# Side-chain changes in a minibinder against toxin Y4kP

The site on toxin Y4kP from Thalassospira poses a mixed chemical problem. Aliphatic and aromatic side chains lie beside acidic and basic ones, so a binder has to cover nonpolar surface while leaving charges paired or exposed to water.

Target sequence: MKIEWHPQAVIELRDIVDYIDHRNRVAAKATYQLISGCVSQLAIHPFMGRDGRVKNTRELIIGGTPYLIAYQIDGSVITVLAVMHAARRWPDDLPV

Starting minibinder, 63 residues: MTEEEYERAYRRIAAALAELKKIKGPSVTEAFIEVYLDYKSEYGPDITERVFRRLIEEYREAQ

Folding the sequences together gives this model.
């Protein structure tokens, strides 16, 4: 399957990486690599996430980080809708 | 910063992403994040932030 990123999710990933980089660049790169690796696994295992809180979405907790991704499956395309802190409440404005 | 420094940084980063897209295909968004920290070190946070916002806006418009 094909992976696409909504612009909102790109901004959120950059903000996360930049936030961590303020303290520790090595940790920022490691966190980016963990998130990117999990997203790549979705192309192979699209349903590995759980049913999301927003209808027609799924959520995947990124192991080794406090983050999750919200994504949507539409035909042969997986769209990453958001990247957020797992303890954060409900997706505020998923771009669905 | 000057407008010339910003425009030079934008052109260089956009060209680098275009080359990565030829190699990596649809992962261009991930490629930018991957090199974002290196460009922040080279151009500083202000120029890099401005370039990033321009590239994101272009990405939104291309949808």
């Amino acid at each position: 399957m094909k992976i696409e990123w909504h612009p909102q999710a790109v901004i959120e990933l950059r903000d996360i990486v930049d936030y961590i980089d303020h303290r520790n660049r090595v940790a920022a790169k490691a966190t980016y690599q963990l998130i990117s690796g999990c997203v790549s696994q979705l192309a192979i295992h699209p349903f590995m996430g759980r049913d999301g809180r927003v209808k027609n979405t799924r959520e995947l907790i990124i192991g080794g980080t406090p983050y999750l991704i919200a994504y949507q499956i539409d035909g042969s395309v997986i769209t990453v809708l958001a990247v957020m802190h797992a303890a954060r409440r409900w997706p505020d404005d998923l771009p669905v | 910063m000057t407008e010339e420094e910003y425009e030079r940084a934008y052109r260089r980063i956009a060209a680098a992403l275009a080359e990565l897209k030829k190699i990596k295909g649809p992962s261009v968004t991930e490629a930018f994040i991957e090199v974002y920290l290196d460009y922040k070190s080279e151009y500083g946070p202000d120029i890099t932030e401005r370039v990033f916002r321009r590239l994101i806006e272009e990405y939104r418009e291309a949808q």

The binder meets the site mainly through helices 2 and 3. All structures, and all verdicts on whether a change strengthens, weakens or maintains binding, are computed rather than measured. Each mutant is made from and compared with the incumbent, the best design so far. Residues belong to the binder unless marked as the target's.

## 1. Glu49 to Tyr

Changing Glu49 to Tyr in helix 3 gives a mutant predicted to bind more weakly. Glu49 forms a salt bridge with target Arg14, which neutral tyrosine cannot reproduce. That loss is a likely cause, although the mutant cannot be placed reliably on the target.

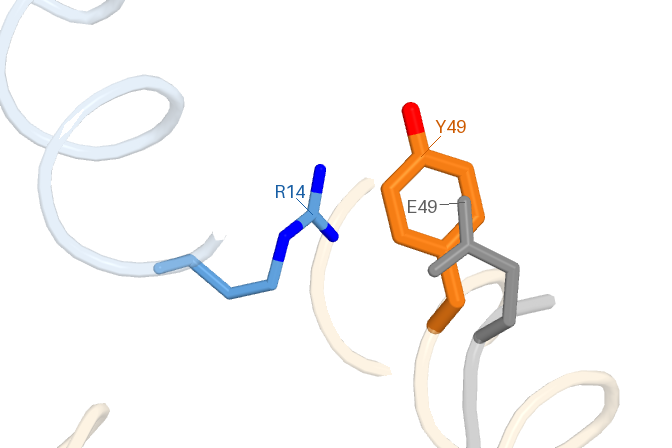
Glu49 to Tyr beside target Arg14, with the old side chain gray, the new one orange and the target's residues blue. In every panel, a dashed line is a polar contact in that particular model; the discussion ignores those that don't recur across predictions.

## 2. Leu37 to Val

With Leu37 to Val in helix 2, predicted binding is much weaker. Leucine rests against target Val17, Asp21, Arg25 and Lys29, and its backbone hydrogen-bonds to that arginine. The mutant's position is uncertain, but the shorter, β-branched valine probably covers this patch poorly.

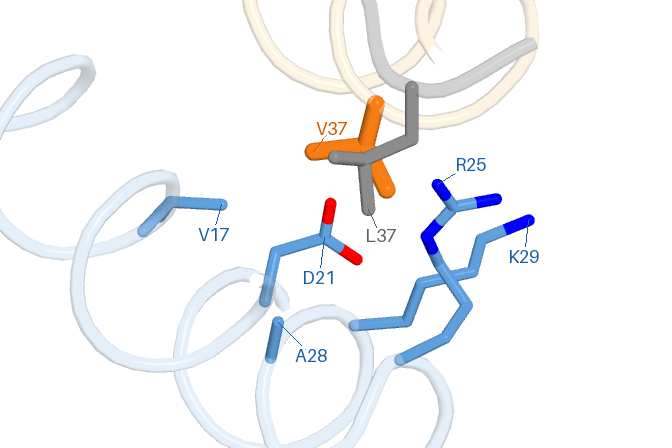
Leu37 to Val among target Val17, Asp21, Arg25 and Lys29.

## 3. Leu37 to Tyr

The Leu37 to Tyr mutant is also predicted to bind much more weakly, and it yields no dependable model of the complex. Since both a smaller and a larger side chain fare badly, the patch around target Val17 appears to select for leucine's shape.

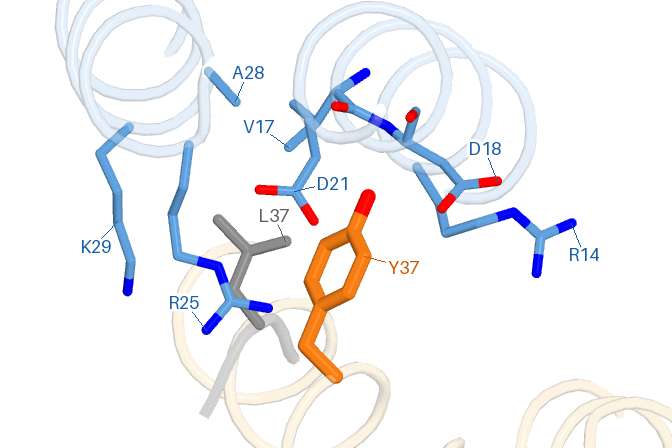
Leu37 to Tyr with nearby target residues, including Val17, Asp21, Arg25 and Lys29.

## 4. Phe52 to Tyr

Phe52 to Tyr, in helix 3, weakens predicted binding. The original ring lies against target Val10, Ile11 and Arg14. An added hydroxyl may be costly to bury in this largely nonpolar setting, though the new contacts are unresolved.

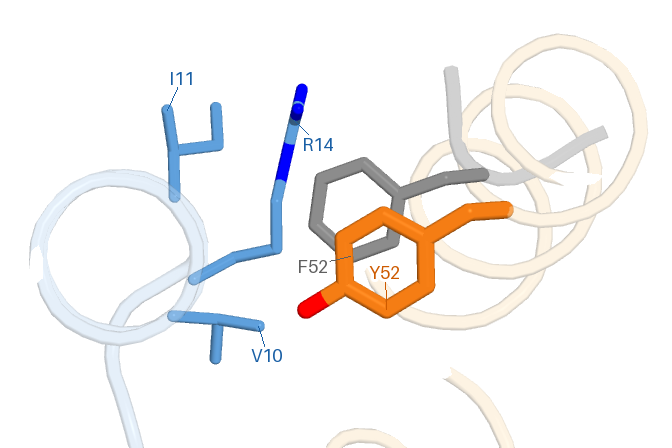
Phe52 to Tyr near target Val10, Ile11 and Arg14.

## 5. Thr29 to Val

The helix 2 mutant Thr29 to Val is predicted to bind much more tightly and becomes the incumbent. Threonine touches target Trp5 and Val10, whereas valine keeps only the tryptophan contact. Exchanging a hydroxyl for a methyl group plausibly suits that aromatic surface.

Other contacts shift too. Ile33 reaches target Val17, while Leu37 meets target Tyr32 and Glu34 hydrogen-bonds to it. Hydrogen bonds from Glu30 to target Trp5 and from Ser41 to target Arg25 disappear, as does the packing of Phe52 against target Val10.

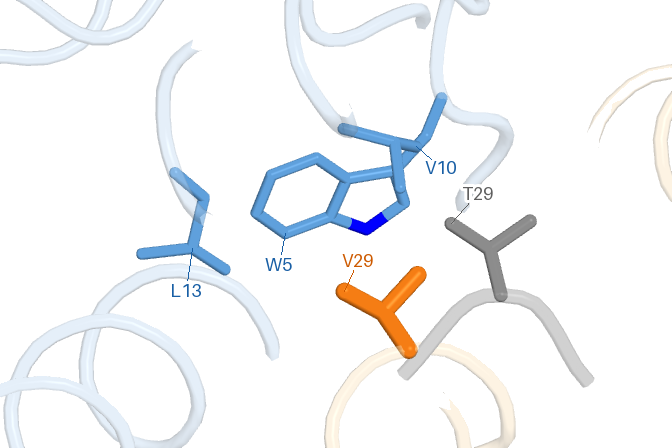
Thr29 to Val beside target Trp5, Val10 and Leu13.

## 6. Arg53 to Trp

Arg53 to Trp, in helix 3, makes predicted binding much weaker. Arginine only grazes target Ile11, while tryptophan settles against it. The added contact does not explain the decline.

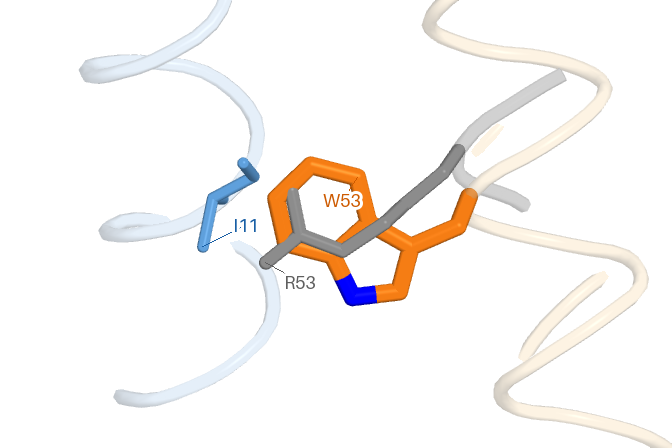
Arg53 to Trp next to target Ile11.

## 7. Tyr36 to Met, Lys40 to Gly and Tyr59 to Arg

A mutant combining Tyr36 to Met, Lys40 to Gly and Tyr59 to Arg is predicted to bind much more weakly. In the incumbent's helix 2, Tyr36 lies against target Arg14 and hydrogen-bonds to target Asp18, while Lys40 forms salt bridges with target Asp18 and Asp21. Tyr59, in helix 3, contacts target Trp5.

No trustworthy arrangement emerges for the mutant. Glycine cannot form salt bridges and tends to destabilize helices, but the effects of the three changes cannot be separated.

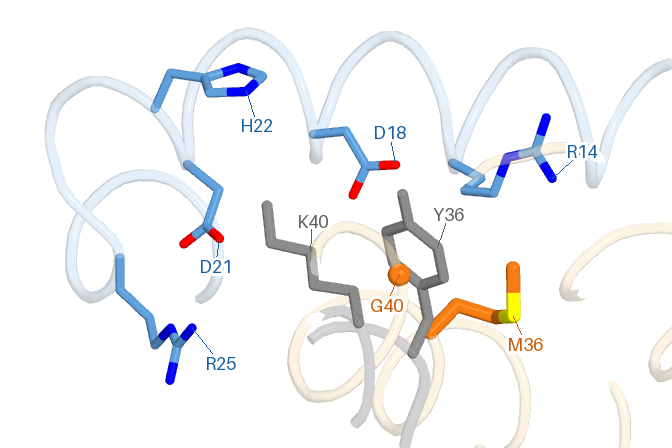
Lys40 to Gly and Tyr36 to Met with target Arg14, Asp18, Asp21, His22 and Arg25.

## 8. Gln63 to Arg

At the C-terminus, Gln63 to Arg produces much weaker predicted binding. Glutamine rests against target Glu4. Arginine forms a salt bridge with that residue but also approaches target Lys2, and repulsion between the positive charges may outweigh the new pairing.

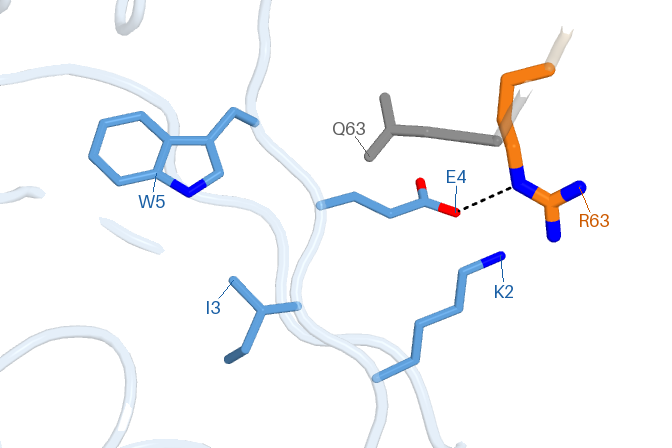
Gln63 to Arg alongside target Lys2, Ile3, Glu4 and Trp5.

## 9. Leu37 to Ile

The Leu37 to Ile mutant is predicted to bind much more weakly. Isoleucine retains the contacts with target Val17, Asp21 and Arg25 but misses target Tyr32, and relief of a close approach between Lys40 and target Arg25 does not compensate. Together with the valine and tyrosine results, this suggests that shape matters here beyond hydrophobicity alone.

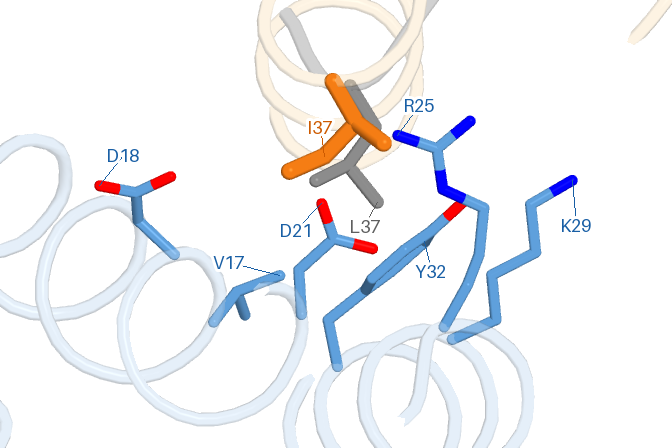
Leu37 to Ile amid target residues including Val17, Asp21, Arg25 and Tyr32.

## 10. Phe52 to Asp

Predicted binding weakens sharply with Phe52 to Asp. The ring only brushes target Arg14 in this incumbent, and the mutant's contacts cannot be assigned. Given the milder loss with tyrosine, the position seems to prefer a nonpolar side chain, perhaps partly to support the binder's own fold.

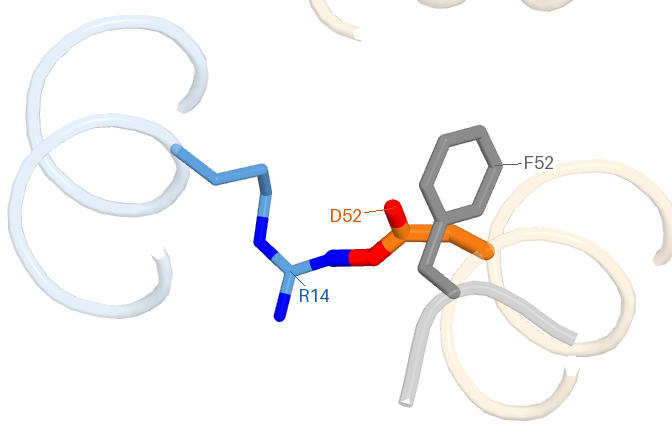
Phe52 to Asp beside target Arg14.

## 11. Ile33 to Met

With Ile33 to Met in helix 2, the design is predicted to bind more tightly, and the change is carried forward alongside Val29. Both side chains sit against target Leu13, Arg14, Val17 and Tyr32. Meanwhile, Glu34 loses a salt bridge with target Lys29 and a hydrogen bond to target Tyr32, and Leu37 also leaves that tyrosine. Flexible, unbranched methionine may fit the patch better, but the contacts alone do not account for the gain.

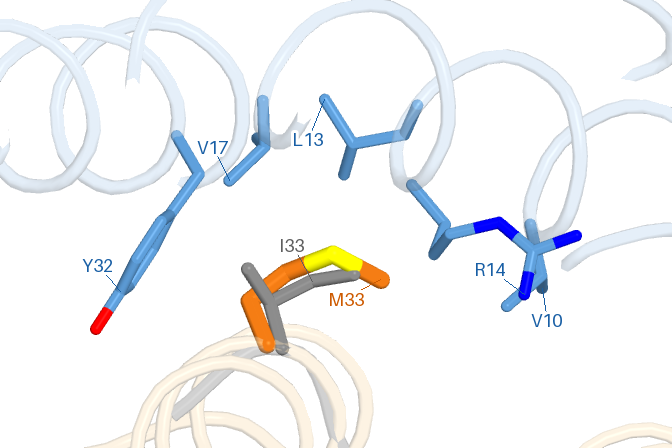
Ile33 to Met among target Val10, Leu13, Arg14, Val17 and Tyr32.

## 12. Ile56 to Val

Ile56 to Val, in helix 3, leaves predicted binding essentially unchanged, so the incumbent stays. Valine preserves the contacts with target Pro7 and Val10, and Phe52 gains one with target Ile11. Isoleucine's extra carbon appears dispensable.

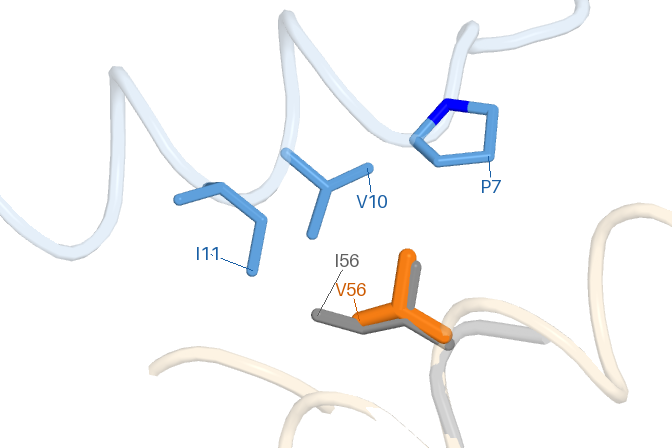
Ile56 to Val near target Pro7, Val10 and Ile11.

## 13. Met33 to Ser

The Met33 to Ser mutant is predicted to bind much more weakly. Where methionine spans target Leu13, Arg14, Val17 and Tyr32, small, polar serine merely skims the leucine and tyrosine, probably leaving the patch underfilled. Ser27 also loses its hydrogen bond to target Ser36, and Glu30 its packing against target Tyr32 and Ser36. New contacts elsewhere with target Val10 and Arg25 do not make up the difference.

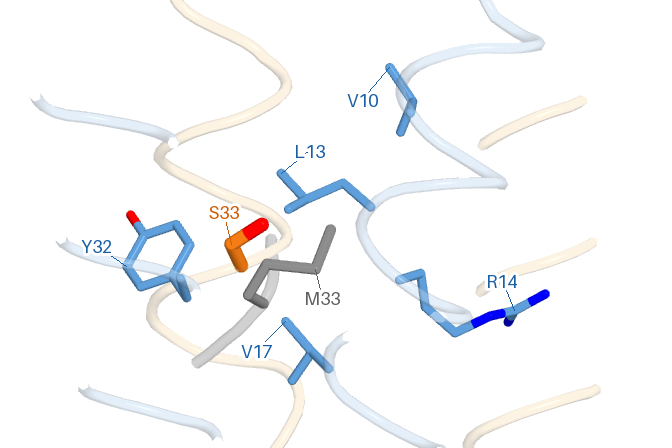
Met33 to Ser with target Val10, Leu13, Arg14, Val17 and Tyr32.

## 14. Phe32 to Tyr

Changing Phe32 to Tyr in helix 2 greatly weakens predicted binding. Phenylalanine scarcely reaches target Val10, and tyrosine makes no lasting contact with the target, so the interface offers little explanation. The hydroxyl might disturb packing within the binder.

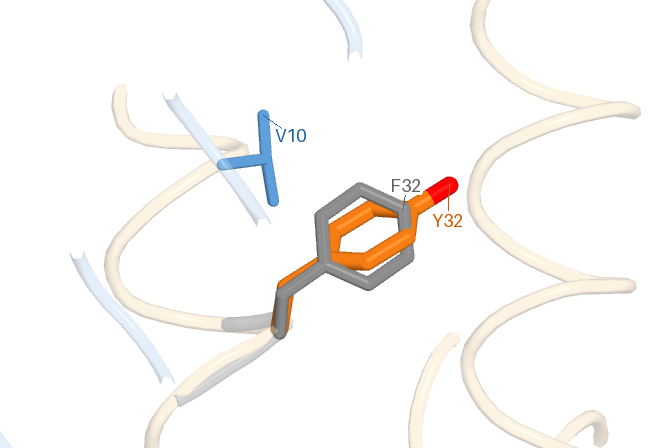
Phe32 to Tyr near target Val10.

## 15. Ser41 to Asp, Pro45 to Glu and Glu58 to Asp

Together, Ser41 to Asp in helix 2 and Pro45 to Glu and Glu58 to Asp in helix 3 give weaker predicted binding. None of the original residues steadily contacts the target, and neither does Asp58. Asp41 gains a salt bridge with target Arg25, while Glu45 hydrogen-bonds to target His22 but sits near the like charge of target Asp18.

Farther away, Tyr59 loses its hold on target Trp5, and Gln63 its packing against target Glu4. These losses and the repulsion may contribute, but no single change can be blamed.

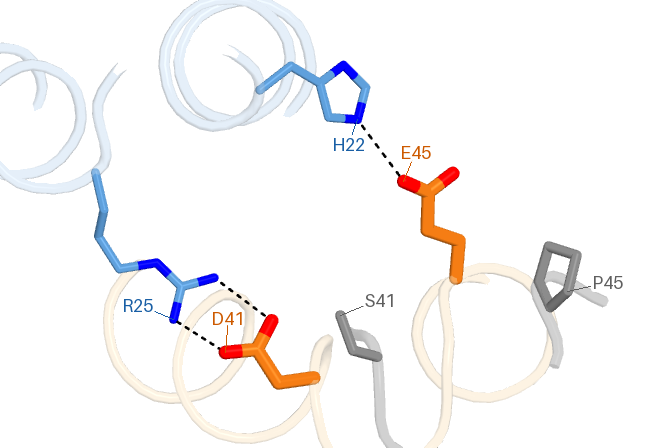
Pro45 to Glu and Ser41 to Asp beside target His22 and Arg25.

## 16. Met33 to Arg

Met33 to Arg gives a mutant predicted to bind much more weakly, with no reliable placement on the target. A charged group is probably unwelcome between nonpolar target Leu13 and Val17 and positive target Arg14.

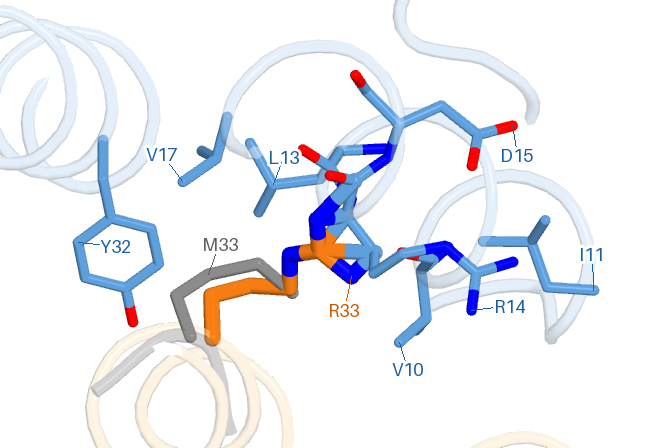
Met33 to Arg among target residues including Leu13, Arg14, Val17 and Tyr32.

## 17. Pro45 to Glu, Ile56 to Val and Glu61 to Ala

The helix 3 combination of Pro45 to Glu, Ile56 to Val and Glu61 to Ala is predicted to bind more weakly. Glu45 again hydrogen-bonds to target His22 close to target Asp18. Val56 stays on target Pro7 and Val10, and position 61 remains off the interface. Phe52 and Arg53 gain contact with target Ile11, but Tyr59 and Gln63 lose their hydrogen bonds to the backbone of target Trp5.

Because Val56 alone is neutral and Glu45 also occurs in mutant 15, the glutamate is a reasonable suspect, although it is not tested alone.

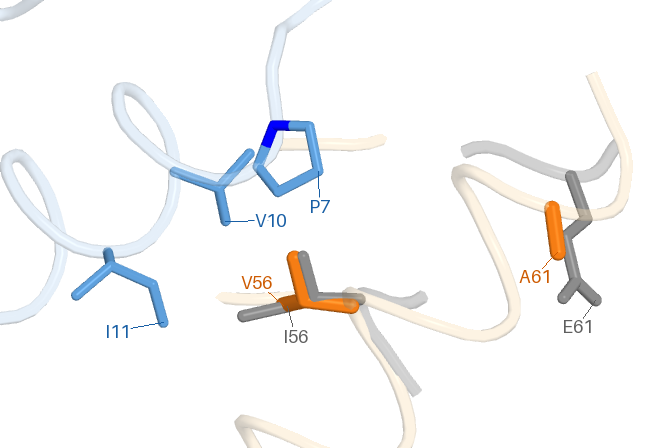
Ile56 to Val and Glu61 to Ala, shown with target Pro7, Val10 and Ile11.

## 18. Glu19 to Asp

The Glu19 to Asp mutant is predicted to bind about as tightly as the incumbent and is not retained. Neither side chain engages the target from this helix 1 position, and the charge is conserved, which is consistent with the neutral result.

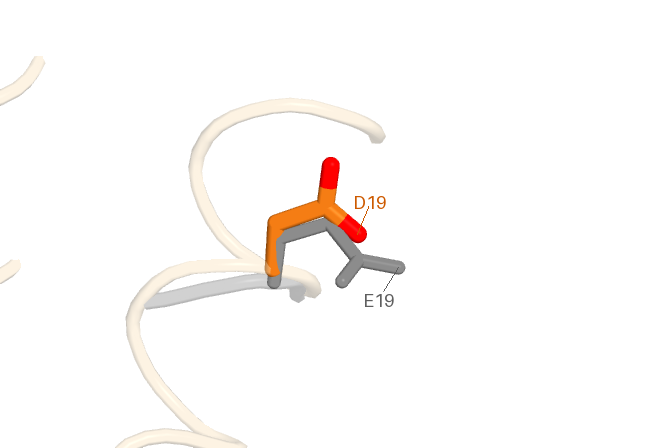
Glu19 to Asp, with no target residue close enough to be drawn.

## 19. Phe32 to Leu, Glu49 to Asp and Ile56 to Val

Combining Phe32 to Leu, Glu49 to Asp and Ile56 to Val gives tighter predicted binding, and all three changes are kept. Leu32 still only grazes target Val10, Asp49 preserves the salt bridge with target Arg14, and Val56 remains against target Pro7 and Val10. Phe52 and Arg53 gain contact with target Ile11, but they do so in the weaker-scoring mutant 17 as well.

The neutrality of Val56 alone suggests that the gain involves Leu32, Asp49 or an interplay among the changes.

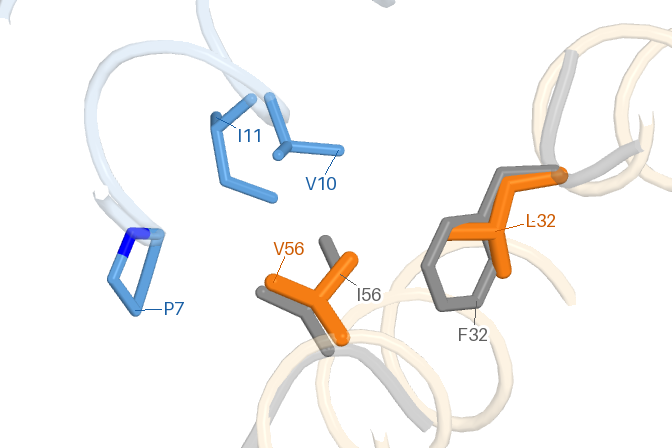
Ile56 to Val and Phe32 to Leu with target Pro7, Val10 and Ile11.

## The resulting design and the target's preferences

Mutant 19 is the best design overall and is predicted to bind much more tightly than the starting one. It carries Thr29 to Val, Phe32 to Leu, Ile33 to Met, Glu49 to Asp and Ile56 to Val, and its interface is modelled with confidence.

Final sequence: MTEEEYERAYRRIAAALAELKKIKGPSVVEALMEVYLDYKSEYGPDITDRVFRRLVEEYREAQ

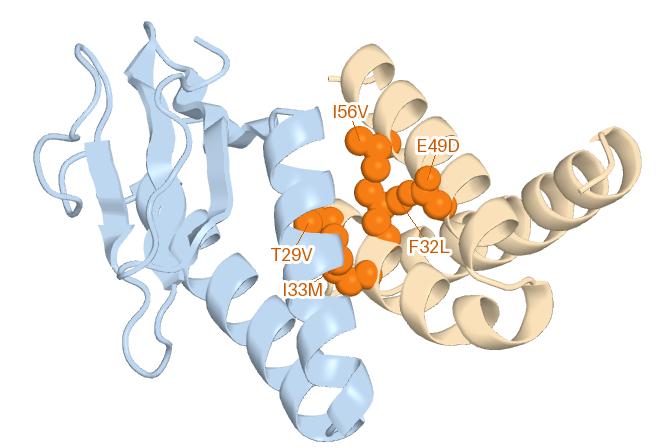
The whole final complex, with the target pale blue, the binder pale orange and the side chains that differ from the start as orange spheres.

The predictions favor a closely fitted nonpolar face on helix 2, with valine at 29 against target Trp5, methionine at 33 across target Leu13, Arg14, Val17 and Tyr32, and leucine at 37 beside target Val17. On helix 3, they favor phenylalanine at 52 and accept valine or isoleucine at 56, covering target Pro7, Val10 and Ile11.

Polar partners surround this face in the favored model. An acidic residue at 49 pairs with target Arg14, Tyr36 and Lys40 engage the acidic patch of target Asp18 and Asp21, and Tyr59 and Gln63 hydrogen-bond to the backbone of target Trp5. The individual contributions of Tyr36, Lys40 and Tyr59 remain untested.

The predictions disfavor serine or arginine at 33, β-branching or tyrosine at 37, added polarity at 32 or 52, tryptophan at 53 and arginine at 63. More tentatively, they argue against placing a new charge beside a like charge on the target, even where it also gains a salt bridge or hydrogen bond.